The target is a head-to-tail adaptor, or possibly one domain of it: MVAGASGPSQSAIDRAVHTLRRLAGWHIWPPRVDTIRELVPGDPAVLLPTKRLLEIESLSIDGAPRPVEDLVWDEDGVVYVPGLAPRRDGVPRVVEAVIRHGFDNPADIVGVALAIAGRSEQPQSSYAVGRISVGAPGTATPQSTEWRILDTYRLGPRP

The starting design is an 83-residue minibinder: GYEEKVKIILELFESDLSPDEIAEKILELFSGNVKEKNYSKALSFVSEQTKEFKKRFAGKEISNADVLRLMNYLYLYFWKLNQ

A model of the two together, with the target as the first chain:
């Protein structure tokens, strides 16, 4: 393998990024505006699917808009919605929001995407036959060291 | 309500309790969200989530947001299970 061969194709990078976002459960990077629709318990601390919240453009609970100026929130995506309480019948509430979120240039996870993309384009014949399991056809998933990085960004448990 | 659950869960993960003991105590916090017929399945799920959470945050500080995410995940699982 020639390490200097101009890097992975854009299509391999796109697939790696898609995989990382699916595993993490959210966009991660770069900043963008997304429309969010989530089921929530209804506690006043509403959790949006992000770990880098930059702006809330709008938010509604069960179709009822909440004034953005009344919301107190942090970058981890926790939004305090005054007066909100769980339904007595235990049915989840629906939060809908338009948010701007994402990291500017998270070099560590970008590096993971590039590493996954690079592996996905390497010929399998470059690995010894037999007891070697490194580089198996499922290499589009992160390796153990890469999971340590992904754990920093992911919302939920490992799939 | 939820604020006390966050505190309790944080304390459980900072304790010397085994993952299974933690899972039992977490399930007790959500007992009103789980029908009796589903208790064994709910406990198995919470046990799996407790082990994963403990591994994920080993050597790291756990935030309120981390605990809220776990609580939301458990809540939605229990609601689906009751359906």
């Amino acid at each position: 393998m020639v390490a200097g061969a101009s890097g992975p194709s854009q299509s391999a990078i796109d697939r790696a990024v898609h995989t990382l976002r699916r595993l993490a459960g959210w966009h991660i990077w770069p900043p963008r505006v997304d429309t969010i629709r989530e089921l929530v318990p209804g506690d006043p601390a509403v959790l949006l699917p992000t770990k880098r919240l930059l702006e809330i453009e709008s938010l509604s609970i069960d179709g009822a808009p909440r004034p953005v100026e009344d919301l107190v929130w942090d970058e981890d995506g926790v939004v305090y919605v005054p007066g909100l309480a769980p339904r007595r019948d235990g049915v989840p509430r629906v939060v809908e929001a338009v948010i701007r979120h994402g990291f500017d240039n998270p070099a560590d996870i970008v590096g993971v995407a590039l590493a996954i993309a690079g592996r996905s384009e390497q010929p399998q014949s470059s690995y010894a036959v037999g007891r070697i399991s490194v580089g198996a056809p499922g290499t589009a998933t992160p390796q153990s060291t890469e999971w340590r990085i992904l754990d920093t960004y992911r919302l939920g448990p490992r799939p | 309500g939820y604020e006390e659950k966050v505190k309790i869960i944080l304390e459980l993960f900072e304790s010397d309790l085994s993952p299974d003991e933690i899972a039992e105590k977490i399930l007790e916090l959500f007992s009103g969200n789980v029908k009796e017929k589903n208790y064994s399945k709910a406990l198995s799920f919470v046990s799996e989530q407790t082990k994963e959470f403990k591994k994920r945050f080993a050597g790291k500080e756990i935030s309120n947001a981390d605990v809220l995410r776990l609580m939301n995940y458990l809540y939605l699982y229990f609601w689906k299970l009751n359906q």

The site is mostly loops and strands. The binder's fourth helix lies across target residues L39, P41, L47, V78 and P92, its third helix meets the target's tail from D151 to P157, and its Y2 rests against the target's D43, P44 and A45. All structures and binding outcomes here are computed, not measured. Each mutant is made from the baseline, the best design so far, and compared with it.

## Mutant 1: R56F

Grafting R56F onto the starting design improves its predicted grip. In the third helix, R56 hydrogen bonds to the target backbone at D151 and R154, but holds its positive charge near the target's K51 and R154. Phenylalanine gives up those bonds and lies against R154, G156 and P157. Less repulsion and a flat ring on this stretch of tail probably repay the loss. This becomes the baseline.

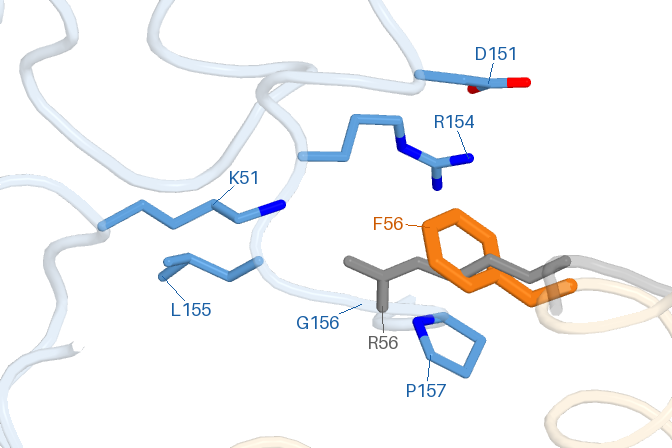
R56F near target residues K51, D151 and R154 to P157, with the old side chain gray, the new one orange and the target's residues blue. Dashes in these pictures mark polar contacts in a single prediction; a bond that most other predictions lack is treated as absent in the text.

## Mutant 2: F53H, A65I, Y75D

With F53H, A65I and Y75D, predicted binding suffers. H53 settles against the target's P157, and I65 against its D76 and V78. In the fourth helix, Y75 had touched target prolines P41 and P92 and hydrogen bonded to the G90 backbone. Aspartate keeps P41 and forms a salt bridge with the target's R87, but loses P92 and G90. Losing the ring is a plausible cause, though no mutation is isolated.

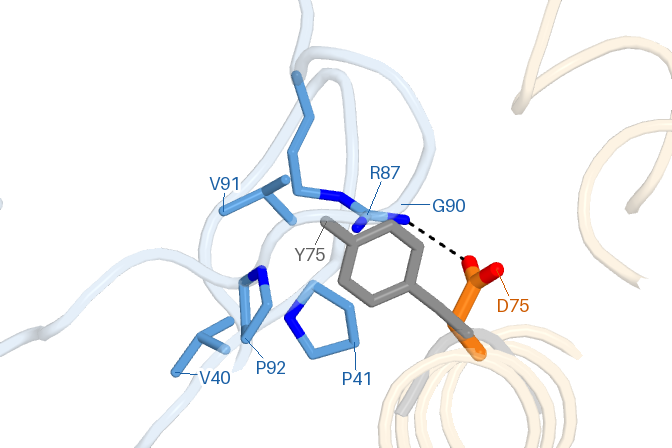
Y75D among target residues P41, R87, G90 and P92.

## Mutant 3: E52D, R69D, L76Y

Carrying E52D, R69D and L76Y, the binder is predicted to be badly impaired, and no reliable bound structure emerges. In the baseline, E52 only grazes the target's P157, while R69 lies against L47 and L155, and L76 against L39 and P92. A short, negative aspartate seems a poor substitute for arginine's long reach toward those leucines, but the blame cannot be assigned.

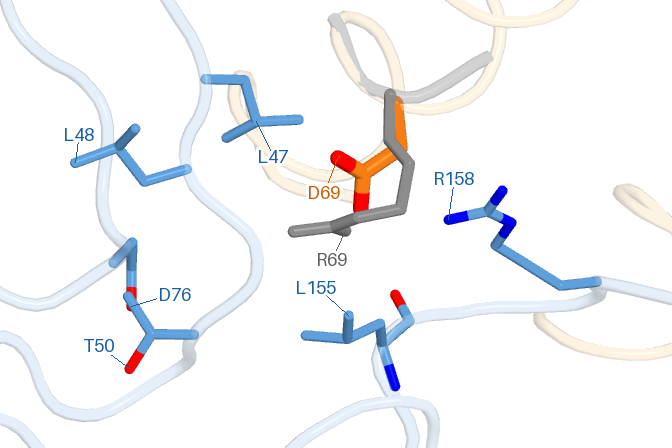
R69D laid onto the earlier design's pose, near target residues L47, T50, D76 and L155.

## Mutant 4: Q49K

The next mutation is Q49K, and the computed outcome is a decline. In the third helix, Q49 has no lasting contact in the baseline, whereas lysine reaches the target's last residue, P159. The added contact does not explain the loss.

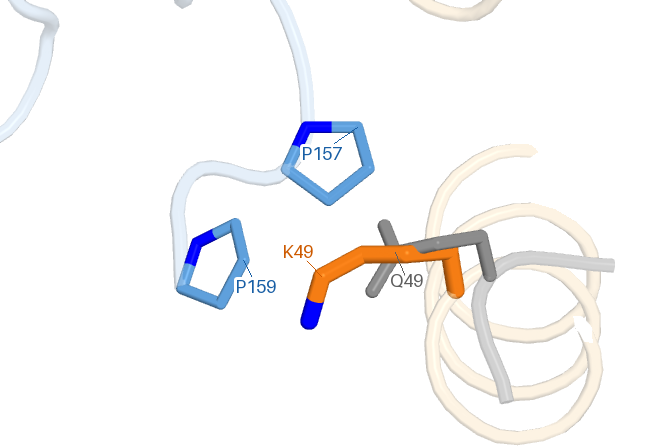
Q49K beside target residues P157 and P159.

## Mutant 5: Y2K, D16G, F56Q

The Y2K, D16G and F56Q mutant is expected to bind far less tightly than the baseline. K2 forms a salt bridge with the target's D43 but leaves P44 and A45. Q56 hydrogen bonds to the target's D151 backbone but leaves G156 and P157. Loop position 16 stays off the interface. Together, the new polar contacts appear to be poor compensation for the aromatic rings.

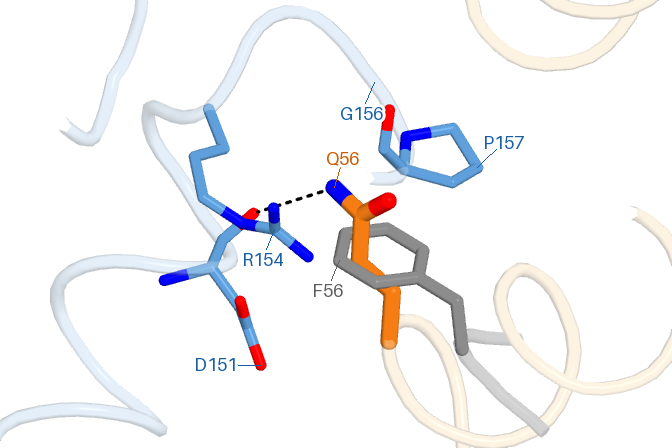
F56Q with target residues D151, R154, G156 and P157.

## Mutant 6: Y2M

Y2M seems to hurt predicted binding. Methionine still touches the target's D43 and P44 but loses A45. A flexible chain probably covers this loop less well than tyrosine's broad, rigid ring.

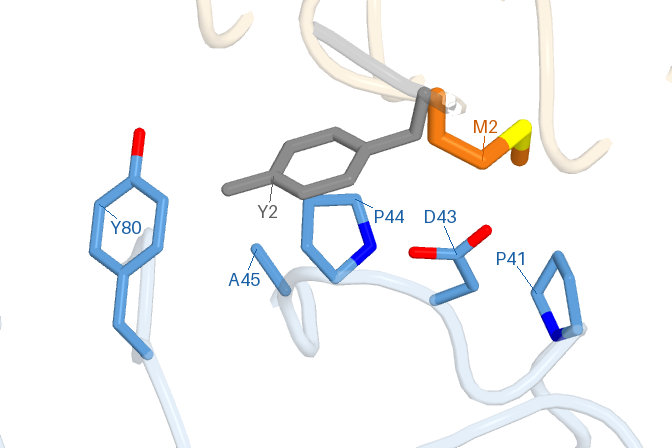
Y2M beside target residues D43, P44 and A45.

## Mutant 7: Y2M, K60Q

Adding Y2M and K60Q to the baseline greatly loosens its modelled grip. This time M2 keeps A45, so that contact cannot be the whole story. The binder's loop residue K60 had brushed the target's D151, and glutamine does not. Since the drop exceeds that of Y2M alone, a positive charge near this aspartate may matter more than the light touch suggests.

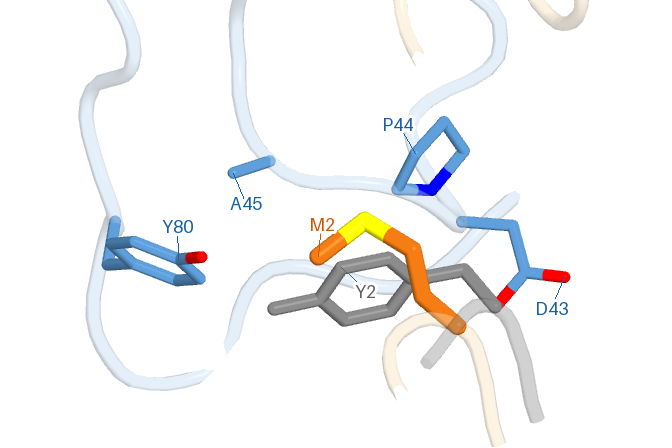
Y2M with target residues D43, P44, A45 and Y80.

## Mutant 8: K55E, F56G, M71Q

As for K55E, F56G and M71Q, predicted binding suffers heavily. Binder positions 55 and 71 make no lasting target contact before or after. Glycine at 56 loses the target's R154, G156 and P157, and tends to destabilize helices too. It is the likeliest culprit, though the other mutations could contribute.

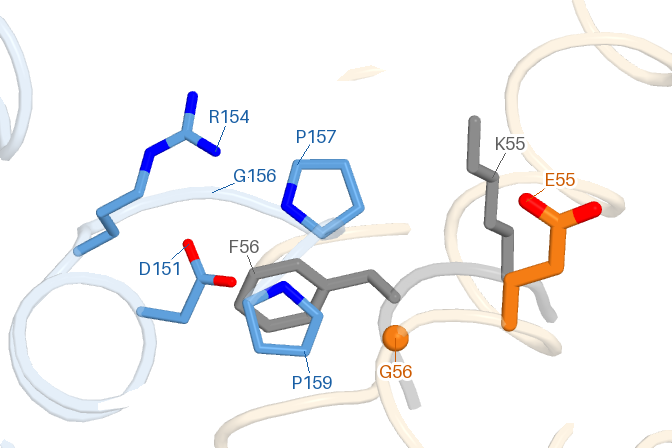
F56G and K55E near target residues D151, R154, G156 and P157.

## Mutant 9: Y39K, S63K, W79Y

Carrying Y39K, S63K and W79Y, the binder improves in predicted binding. In the fourth helix, W79 touched just the target's P92, while the smaller tyrosine fits along G90, V91 and P92. Loop residue 63, previously out of contact, gains a salt bridge with the target's D76. The binder's position 39 stays clear of the target. Either new interaction could account for the gain, and all three mutations enter the baseline.

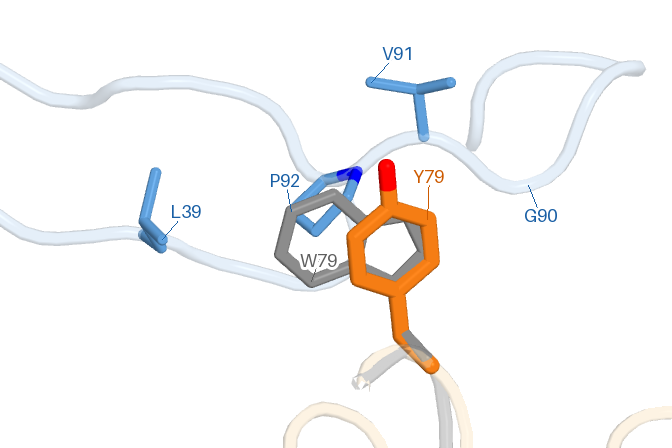
W79Y with target residues L39, G90, V91 and P92.

## Mutant 10: Y2M, K51R

Y2M is now paired with K51R, and the computed result is a decline. Both M2 and the binder's L68 lose the target's A45. The binder's position 51 makes no lasting contact as lysine or arginine, so the result resembles Y2M alone.

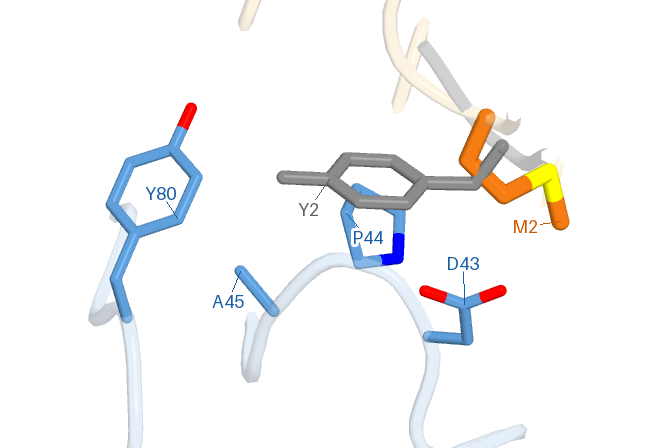
Y2M near target residues D43, P44 and A45.

## Mutant 11: F56V

Taken alone, F56V is expected to bind far less tightly than the baseline. Valine only grazes the target's R154 and loses G156 and P157. It is hydrophobic, but probably too short to span the tail, and its branched shape is less suited to a helix.

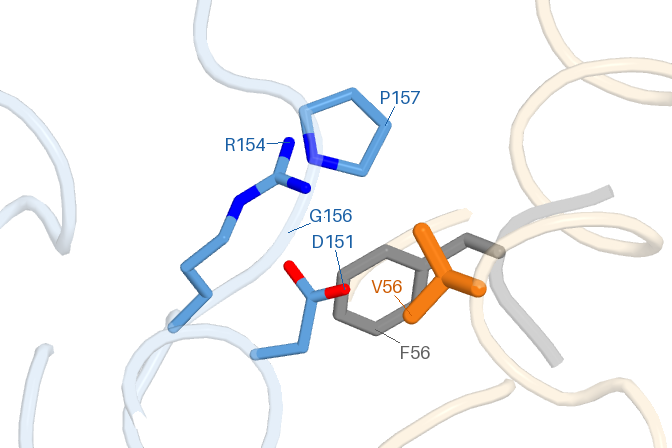
F56V facing target residues R154, G156 and P157.

## Mutant 12: Y2R, L76I

Y2R with L76I seems to hurt predicted binding a great deal. Like lysine earlier, R2 trades the target's P44 and A45 for a salt bridge with D43. I76 keeps leucine's contacts with the target's L39 and P92. The contacts point to the lost tyrosine, although isoleucine's different shape may also carry a cost.

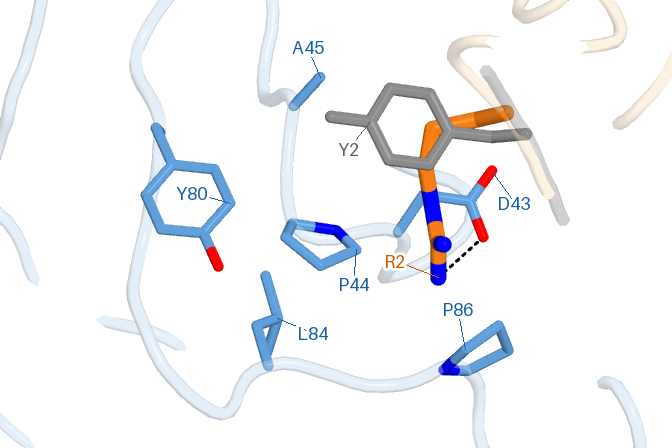
Y2R with target residues D43, P44, A45 and Y80.

## Mutant 13: F53W, L76Y

Grafting F53W and L76Y onto the baseline leaves its predicted grip about the same, and neither is kept. W53 lies against the target's G156 and P157, where phenylalanine only skimmed P157. Y76 keeps the target's L39 but loses P92. A gain and a loss may cancel, or both may be minor. Either way, L76Y alone looks unlikely to explain mutant 3.

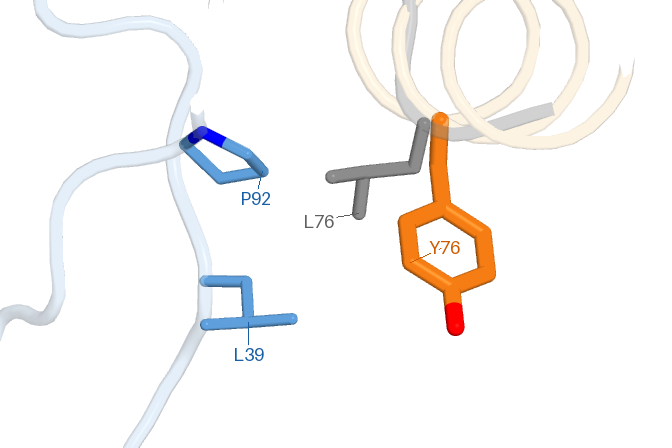
L76Y beside target residues L39 and P92.

## Mutant 14: F56L

With F56L, modelled binding suffers sharply. Leucine touches the target's D151 and G156 but loses R154 and P157. The binder's L70 and Y73 pick up P157, while its Y79 slips off G90 and V91. Taken with valine, this suggests that position 56 needs a flat aromatic face as well as hydrophobicity.

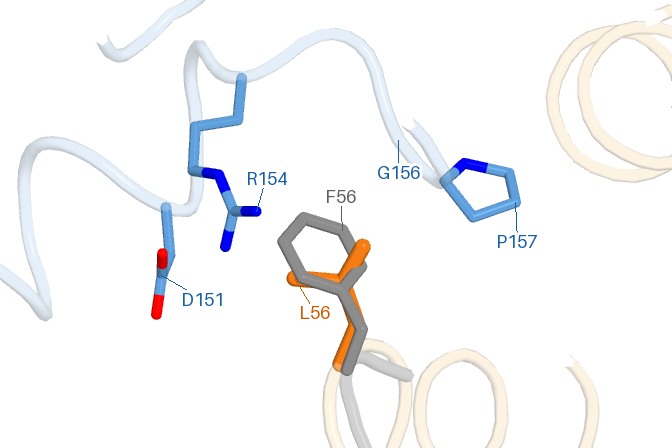
F56L among target residues D151, R154, G156 and P157.

## Mutant 15: F53H, D66S

Carrying F53H and D66S, the binder is predicted to bind better. H53 makes fuller contact with the target's P157, while position 66 just brushes L155 as either residue. The binder's Q49 and Y73 gain hydrogen bonds to the target backbone at R158 and P157 respectively, and R69 loses its bond to L155. The tail seems better seated, but neither mutation is isolated, and F53H also appeared in the weaker mutant 2. Both are kept.

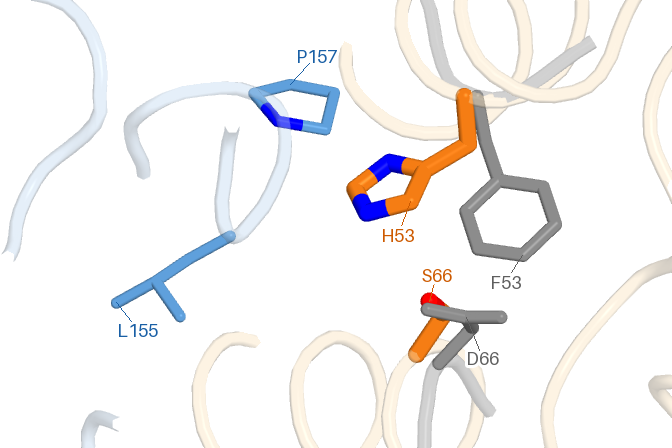
F53H and D66S with target residues L155 and P157.

## What the target wants

Mutant 15 is the best design overall, predicted to bind far better than the start and modelled with a confident interface. It carries Y39K, F53H, R56F, S63K, D66S and W79Y: GYEEKVKIILELFESDLSPDEIAEKILELFSGNVKEKNKSKALSFVSEQTKEHKKFFAGKEIKNASVLRLMNYLYLYFYKLNQ

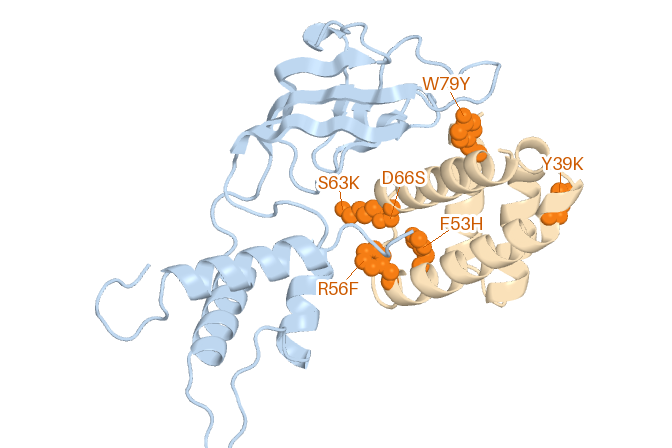
The final complex, with the target pale blue, the binder pale orange and the side chains that differ from the start as orange spheres.

The predictions favor rings laid against this target's proline-rich loops. The clearest cases are the binder's F56, across target residues R154, G156 and P157, and its Y2, across D43, P44 and A45. With less direct evidence, they favor binder tyrosines at 75 and 79 around the target's P92, and H53 and Y73 along its tail.

Around these rings, the best model keeps the binder's L68 against the target's V78, L76 against L39 and P92, and the long R69 against L47 and L155. Lysine looks worth keeping at binder position 60, where it ends up in a salt bridge with the target's D151.

The predictions disfavor arginine or aliphatic side chains at binder position 56, methionine at 2 and lysine at 49. They also caution against trading an interface ring for a salt bridge, since every mutant that does so is computed to bind worse.